# A nanobody against bacterial protoporphyrinogen IX dehydrogenase

The binder covers a surface of protoporphyrinogen IX dehydrogenase (menaquinone) made of a largely hydrophobic helix, a more polar helix, and nearby loops bearing leucine and methionine. It is a 121-residue nanobody that uses both its binding loops (CDRs) and its framework.

Target sequence: MSGTVLVAYASKSGTTTEVARRIGACLREEGLPVEVRRAAEVTSLEGYRAVVLGSAVRMGQWLPEARRFVGRFSEALRERPVAIFTVHLLARENSDESRAQRESYTAPIRACLTPVSEAFFAGRLELARLSFGERFISRMVKAEEVDARDWEAVCAWAREVAARVKG

Starting binder: QVQLVESGGGLVQAGGSLRLSCAASGRTSRINPMGWFRQAPGKEREFVAVVKWSSGPTDYAHSVKGRFTISRDNAKNTVYLQMNSLKPEDTAVYYCAVNVHKSTIDYFGYWGQGTQVTVSS

Predicted complex (target, then binder):
């Protein structure tokens, strides 16, 4: 039961950063020592007993820095509990098709490691934080700003992960 | 739910042409827009072209403008990518993707399986 839990994340708009911080806070409330760090800034997994790894989705994939993190640390990640989370705004239609689409985002990650838990959280759309190409597309579909994050669901999942790390 | 099937990929000499097709089926009345993306080996997936379903505006990545043309056939729920003056740098898996009429950050929530385009020098 010793060692720090790492919450590593990749974020483009800051939405996933806020989710990662909330997960970290909820894990700390469960009595775990936690560090919350950008995946790109992590140079070693030594000292971390477990990893919670998350990313936003862009163009149907986890962000590059999260994918590189998995590639770089694949052996070390397989040696400890890993939970993963995805932040995306695809509405939870709770259908077999929307589940299959969500799972396609993380299938490459799951090919490299077997997470102890996986979650998908809705995110926030802020038009000012979009890239040039994304802004063009958002205007074509008349995208509206929205914050669809469910903080109770985020913390409930973090408590589940805490239980799995402690056991 | 929407299913996407790409076709038309293959091997072509530099300077040549290919036409990709992406047929959409299922609940297609919600599609807007349709687009093409590509991912070269060792590189990140990138935007190539997009067309708005109802009105026809198009846009292109700078690297393909003037060489590639996106078009659609609304009766067939199909989008095409005409690729001319192909270069080795265009070698990639090409993906069709659609938006299903939702205000989401995942503007393209449905993706095809991809079709390989290889341009030899």
């Amino acid at each position: 039961m010793s060692g720090t839990v790492l919450v590593a994340y990749a974020s483009k708009s800051g939405t996933t950063t806020e989710v990662a911080r909330r997960i970290g806070a909820c894990l700390r409330e469960e009595g775990l020592p936690v560090e919350v760090r950008r995946a790109a800034e992590v140079t070693s997994l030594e000292g971390y007993r477990a990893v919670v790894l998350g990313s936003a989705v862009r163009m149907g994939q986890w962000l590059p820095e999260a994918r590189r993190f998995v590639g770089r640390f694949s052996e070390a990640l397989r040696e400890r509990p890993v939970a993963i989370f995805t932040v995306h705004l695809l509405a939870r239609e709770n259908s077999d098709e929307s589940r299959a689409q969500r799972e396609s985002y993380t299938a490459p990650i799951r090919a490299c490691l077997t997470p102890v838990s996986e979650a998908f959280f809705a995110g926030r759309l802020e038009l000012a934080r979009l890239s040039f190409g994304e802004r063009f597309i958002s205007r074509m579909v008349k995208a509206e700003e929205v914050d669809a994050r469910d903080w109770e669901a985020v913390c409930a999942w973090a408590r589940e992960v805490a239980a799995r790390v402690k056991g | 739910q929407v299913q996407l099937v790409e076709s038309g990929g293959g091997l072509v000499q530099a300077g040549g042409s290919l036409r990709l097709s992406c047929a959409a089926s299922g609940r297609t009345s919600r599609i807007n827009p349709m687009g093409w993306f590509r991912q070269a080996p060792g590189k990140e997936r990138e935007f190539v072209a997009v067309v708005k379903w109802s009105s026809g505006p198009t846009d292109y990545a700078h690297s393909v403008k003037g060489r590639f043309t996106i078009s659609r056939d609304n009766a067939k729920n199909t989008v095409y990518l005409q690729m001319n003056s192909l270069k080795p740098e265009d070698t990639a898996v090409y993906y069709c993707a659609v938006n299903v009429h939702k205000s989401t950050i995942d503007y393209f929530g449905y993706w095809g399986q991809g079709t390989q385009v290889t341009v030899s020098s």

Every verdict on binding is a prediction from a modeled interface, with structures and outcomes alike computed rather than measured. Numbering runs sequentially along each chain and follows no antibody scheme. Each step edits the current lead, the best design so far.

## CDR3 and accompanying CDR2 positions

Q: Step 1 combines V51Q and Y110F. Binder Val51 has no steady target contact, while binder Tyr110 rests against target Glu97 and Gln101. Do these edits make the binder stickier in the model?

A: No, it is predicted to be less sticky, and the starting design stays. No reliable pose emerges, so contacts cannot tell us which edit is responsible.

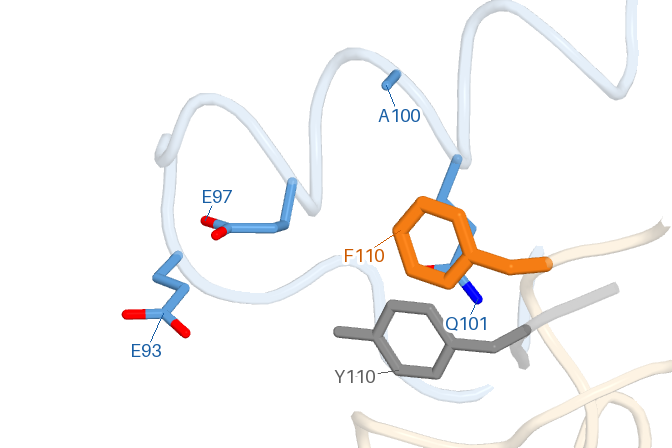
Y110F near target Glu97 and Gln101, with the old side chain gray, the new one orange and target residues blue. In every panel, a dashed line is a polar contact in that particular model; the discussion ignores those that don't recur across predictions.

Q: Step 2 is D106N. Binder Asp106 touches and hydrogen-bonds to target His88. Is the variant predicted to bind less or more avidly than the current lead?

A: About equally avidly, by prediction, so the edit is dropped. Asn106 hydrogen-bonds to target Arg58 and Glu134 and has a backbone hydrogen bond to target His88, while binder Ile105 loses target Leu89 and Leu125. These gains and losses may cancel.

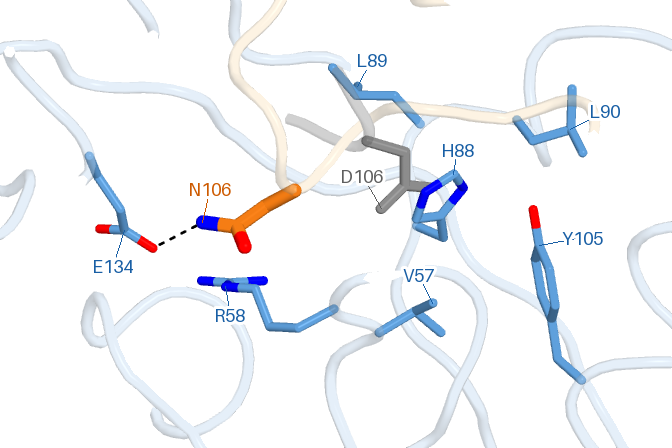
D106N among target Arg58, His88 and Glu134.

Q: Step 3 pairs D106E with F108V. Binder Asp106 bonds to target His88, and binder Phe108 lies against target Ile137. Is the interaction likely to be reinforced?

A: No, it is predicted to be undermined, and neither edit is kept. The pose is uncertain. A longer acid might fit poorly, or valine might cover too little of the hydrophobic helix.

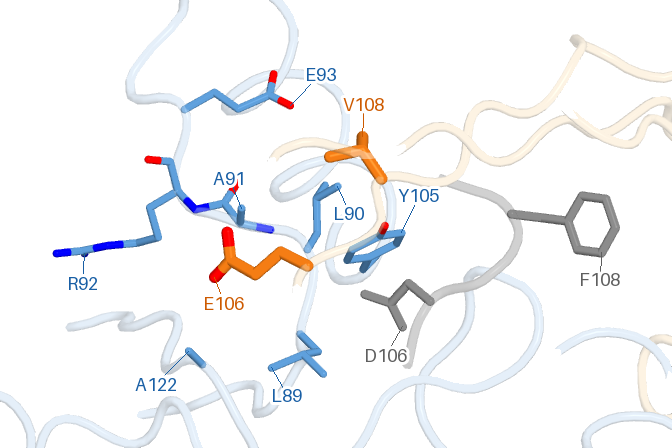
D106E and F108V laid onto the earlier pose, with target Leu89, Leu90 and Arg92.

Q: Step 4 makes P57W and D106L. Binder Pro57 only grazes target Met140, and binder Asp106 bonds to target His88. Can you say whether the pair raises predicted binding?

A: It doesn't; it lowers predicted binding sharply and is discarded. The model cannot place this variant reliably. Tryptophan's bulk and the loss of a polar group are both possible causes.

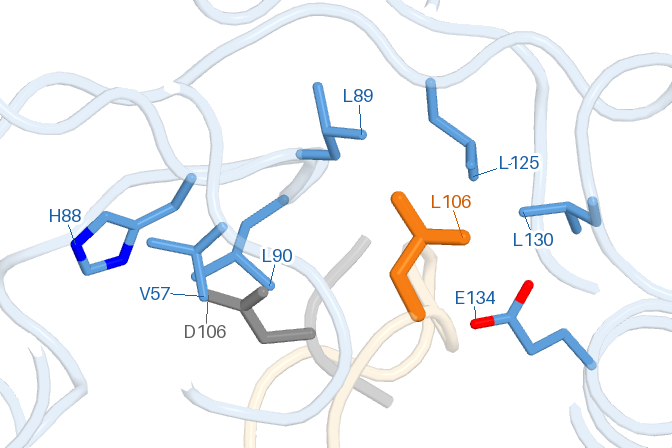
D106L near target His88, Leu89 and Glu134.

Q: Step 5 is T104L. Binder Thr104 sits against target Leu89. Is the binder expected to become less sticky?

A: Yes, less sticky in the model, so threonine stays. Leucine might seem a natural partner for another leucine, but no dependable pose is available to explain the decline.

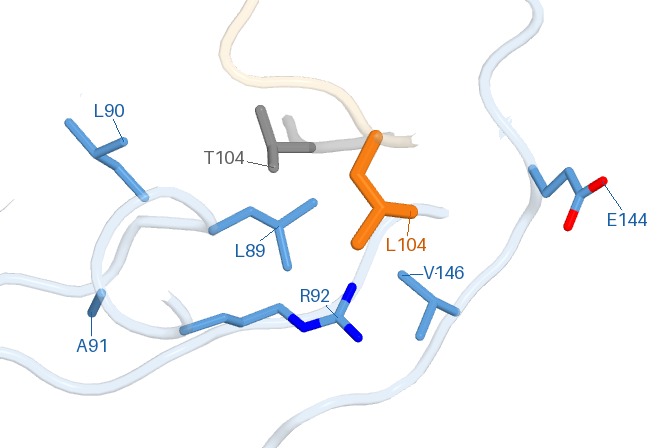
T104L beside target Leu89, Leu90 and Arg92.

Q: Step 6 is Y107I. Binder Tyr107 contacts target Leu130, Glu134, Ile137, Ser138, Val141 and Ala143. Does the edit make the modeled binder stickier?

A: No, it is predicted to be less sticky, and tyrosine stays. The new contacts are uncertain, but isoleucine probably cannot span the patch that the broad ring covers.

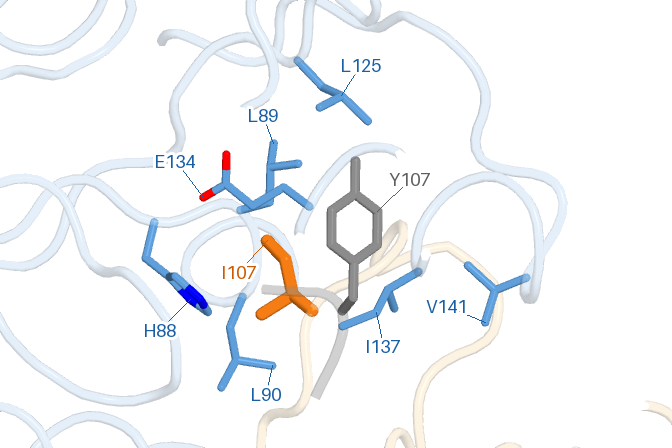
Y107I with target Glu134, Ile137 and Val141.

## CDR1 and the hydrophobic helix

Q: Step 7 is P33A. Binder Pro33 presses against target Met140 and Val141. Is the edit likely to reinforce the interaction?

A: Yes, it is predicted to be greatly reinforced, and this variant becomes the current lead. Ala33 only brushes target Ile137 and Met140, but the pose shifts. Binder Arg30 gains a salt bridge to target Glu97, binder Glu44 trades target Arg67 for Lys12, and binder Phe47 reaches target Phe132. Binder Val50 loses its contact with target Met140, and binder Lys52 its hydrogen bond there. Removing the rigid proline may let the whole nanobody settle better.

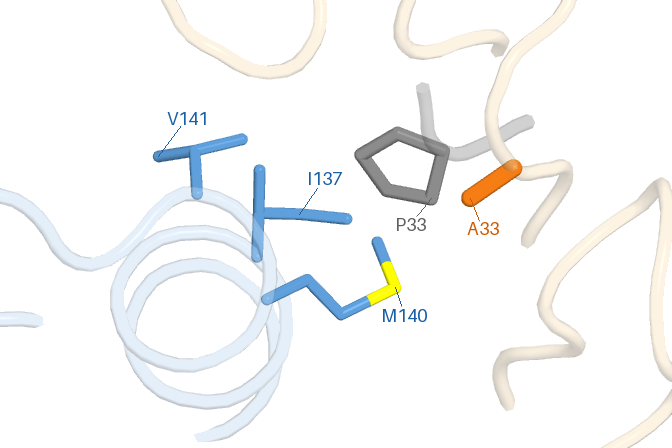
P33A beside target Ile137, Met140 and Val141.

## The loops facing the two helices

Q: Step 8 combines T104E and D106R. Binder Thr104 now touches target Arg92, shares a backbone hydrogen bond with it, and bonds to target Gln101. Binder Asp106 lies near the like-charged target Glu134. Should the variant bind less or more avidly?

A: Far less avidly, the model predicts, and both edits are dropped. No trustworthy pose results. Arginine could in principle attract the target's glutamate, but its size, or the loss of threonine's contacts, may outweigh that.

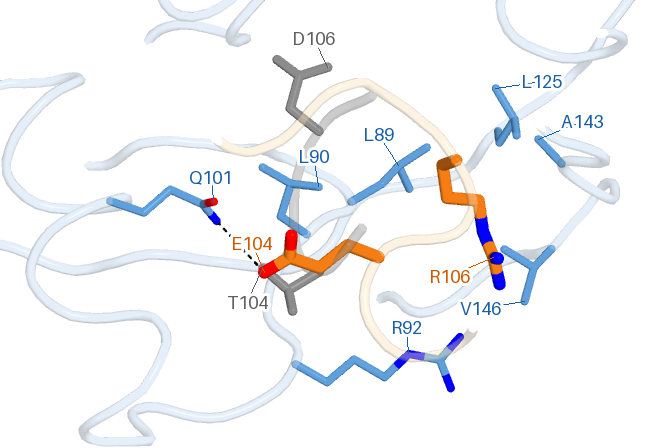
T104E and D106R with target Leu89, Arg92 and Gln101.

Q: Step 9 is P57A. Binder Pro57, in CDR2, skims target Phe136. Does the edit raise computed binding?

A: It doesn't; predicted binding is about flat, and the current lead stands. Ala57 skims the same residue, and binder Ile105 gains contact with target Arg92. The edited position appears peripheral.

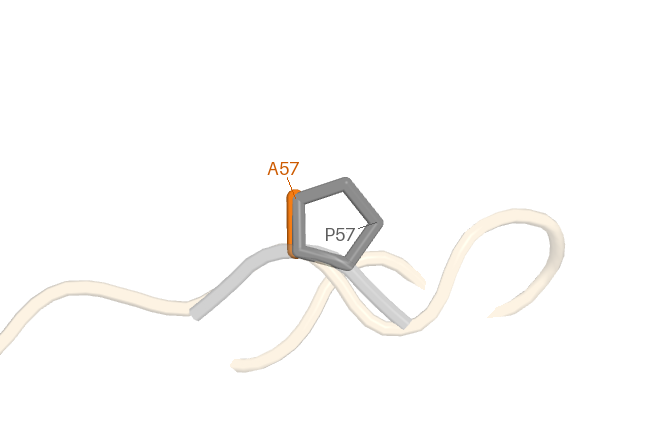
P57A, with no target residue close enough to draw.

Q: Step 10 makes I105N and Y107N. Binder Ile105 nestles among target His88, Gln101, Arg102 and Tyr105, bonding backbone to backbone with target Leu89 and Leu90. Binder Tyr107 covers those leucines and target Glu134, Ile137 and Ser138. Does the modeled binder become less sticky?

A: Yes, far less sticky by prediction, so the pair is rejected. The pose shifts, leaving binder Asn105 against only target Leu89. Binder Asn107 meets target Ile137, Ser138 and Val141, hydrogen-bonding to the serine. Small amides probably cannot replace the lost hydrophobic surface, though each edit's share is unknown.

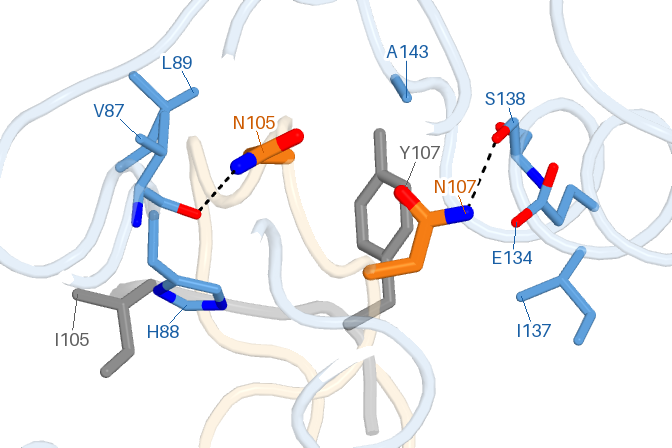
I105N and Y107N among target Leu89, Ile137 and Ser138.

Q: Step 11 is D106A. Binder Asp106 holds its negative charge near target Glu134. Does the edit make the binder stickier in the model?

A: No, it is predicted to be much less sticky, and aspartate stays. Ala106 touches target Ser138, the pose moves, and binder Ile105 loses target His88 and its backbone bond to target Leu89. Since asparagine is tolerated in the starting design, a short polar side chain may help shape CDR3, even at some electrostatic cost.

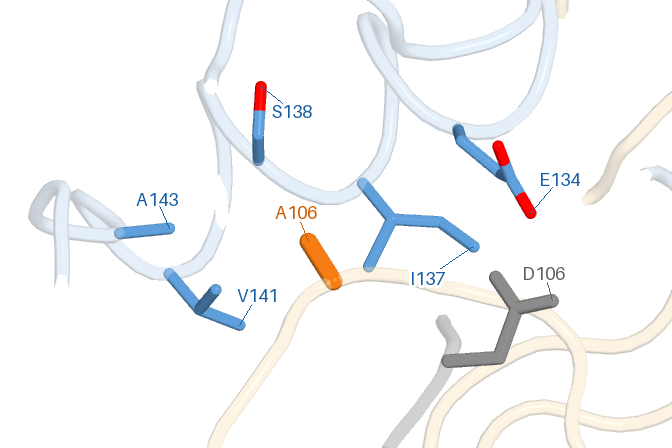
D106A, with the old binder laid onto the new pose, near target Glu134 and Ser138.

Q: Step 12 pairs R30S with N99L. Binder Arg30 forms a salt bridge with target Glu97, and binder Asn99 leans on target Ile137. Is binding expected to be less or more avid?

A: Much less avid, by prediction, so neither is retained. Binder Ser30 has no steady partner, and binder Leu99 meets target Val141. The pose shifts, and binder Ile105 loses its backbone bonds. The missing salt bridge may contribute, but the edits are not separated.

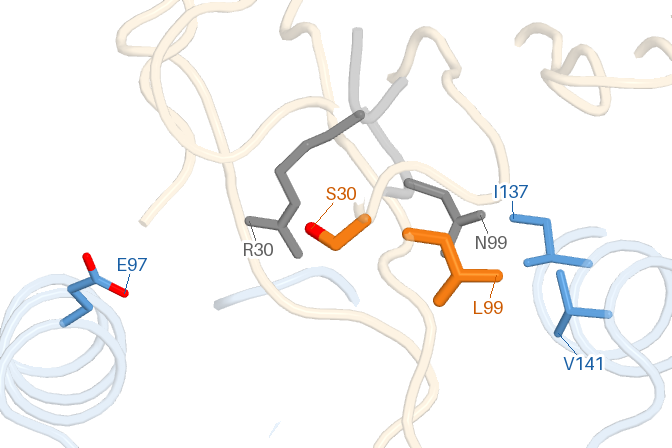
R30S and N99L with target Glu97, Ile137 and Val141.

Q: Step 13 combines D106M and Y107F. Binder Asp106 neighbors target Glu134, and binder Tyr107 stretches from target Leu89 and Leu90 to the hydrophobic helix. Is the interaction likely to be reinforced?

A: No, it is predicted to be severely undermined, and the pair is dropped. Binder Met106 reaches target Val57 and Arg58. Binder Phe107 keeps the helix but trades target Leu89 and Leu90 for Leu125, Leu130 and Ala143. Binder Ile105 loses its backbone bond to target Leu89, suggesting that the new packing disturbs the loop's fit.

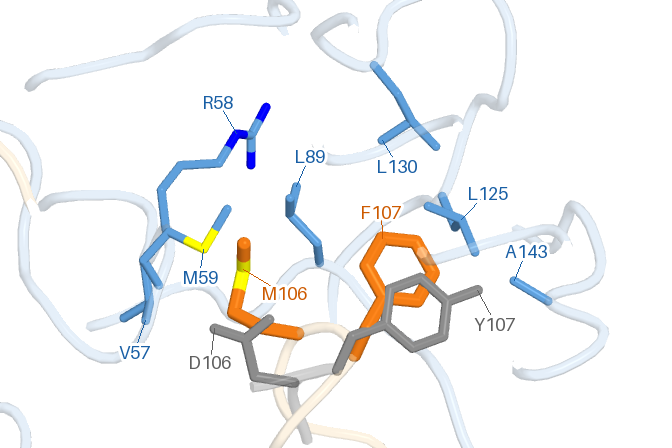
D106M and Y107F among target Val57, Arg58, Leu125 and Leu130.

Q: Step 14 is S103G. Binder Ser103 lightly touches target Leu90 and Arg92. Can you say whether this raises predicted binding?

A: It doesn't; computed binding is roughly level, and serine stays. Gly103 grazes target Arg92, Ser95, Glu97 and Ser98. Binder Thr104 and Ile105 gain contacts with target Arg92, apparently without net benefit.

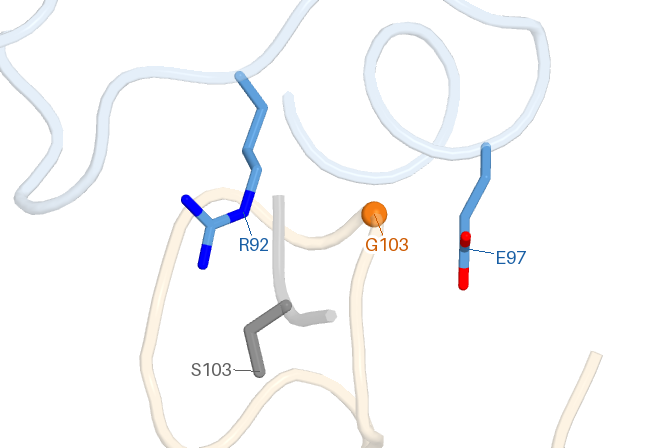
S103G, with the old binder laid onto the new pose, near target Arg92 and Glu97.

## CDR2 and contacts across the interface

Q: Step 15 makes K52S and P57A. Binder Lys52 lies against target Met140, and binder Pro57 brushes target Phe136. Is the binder expected to become less sticky?

A: No, it is predicted to become stickier, and both edits join the current lead. Binder Ser52 contacts target Phe136 as well as Met140, while binder Ala57 keeps the same light contact. Since P57A alone changes little, K52S probably drives the gain, although the two could cooperate. A small uncharged residue may suit this hydrophobic patch better than lysine.

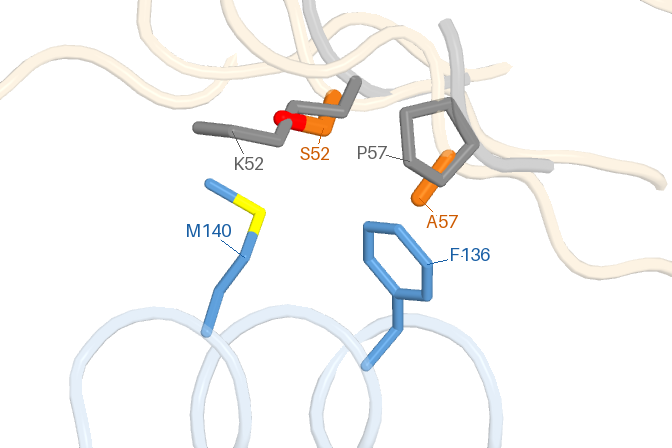
K52S and P57A beside target Phe136 and Met140.

Q: Step 16 combines R30K and S52V. Binder Arg30 pairs with target Glu97, and binder Ser52 touches target Phe136 and Met140. Do the edits make the modeled binder stickier?

A: No, it is predicted to be far less sticky, and both are discarded. Binder Val52 keeps the same partners, but binder Lys30 has no steady contact. Lysine may lack the reach and geometry for arginine's salt bridge, though valine's branching could also hurt.

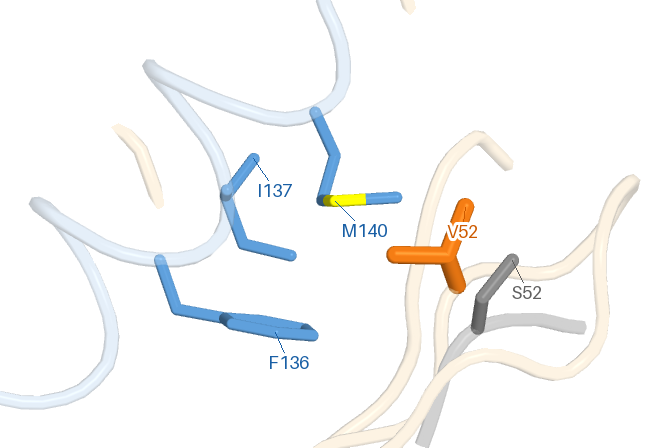
S52V near target Phe136, Ile137 and Met140.

Q: Step 17 applies R30S and N99L to the current lead, where binder Arg30 still pairs with target Glu97 and binder Asn99 touches target Ile137. Should the variant bind less or more avidly?

A: Far less avidly, again by prediction, so the current lead stands. Binder Ser30 finds no lasting partner, and binder Leu99 merely skims target Ile137, Met140 and Val141. Binder Gln1 also loses target Glu97. Every Arg30 replacement loses the salt bridge and fares badly, which suggests that it matters, but each comes with a second edit.

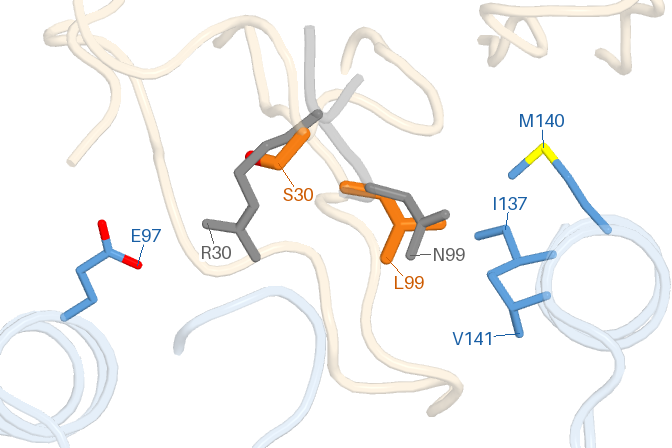
R30S and N99L with target Glu97, Ile137, Met140 and Val141.

## The whole interface

The best design carries P33A, K52S and P57A. It is predicted to bind far better than the start, and its interface is modeled with confidence.

Final binder: QVQLVESGGGLVQAGGSLRLSCAASGRTSRINAMGWFRQAPGKEREFVAVVSWSSGATDYAHSVKGRFTISRDNAKNTVYLQMNSLKPEDTAVYYCAVNVHKSTIDYFGYWGQGTQVTVSS

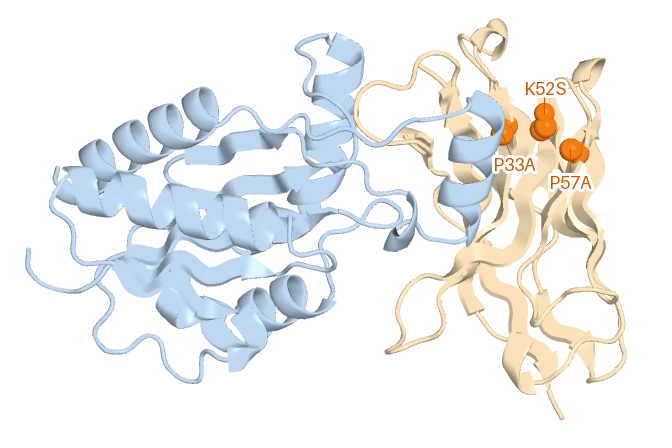
The final complex, with the target pale blue, the binder pale orange and the side chains changed by P33A, K52S and P57A as orange spheres.

The predictions favor a CDR3 with substantial hydrophobic side chains. Binder Ile105 fits against target His88 and the polar helix while its backbone bonds to target Leu89 and Leu90, and the ring of binder Tyr107 links those leucines to the hydrophobic helix. Between them, binder position 106 appears to need a short polar residue.

Facing target Phe136 and Met140, the predictions favor small residues: alanine at binder position 33 and probably serine at 52. They also support keeping binder Arg30 opposite target Glu97. Binder framework residues Phe37, Arg45 and Trp111 surround target Met59, though no step tests them.

The predictions argue against giving up the ring of binder Tyr107, putting leucine at binder position 104, or making binder position 106 nonpolar merely to relieve a nearby like charge. Above all, they favor edits that preserve CDR3's backbone bonds to the target, since new side-chain contacts repeatedly fail to make up for their loss.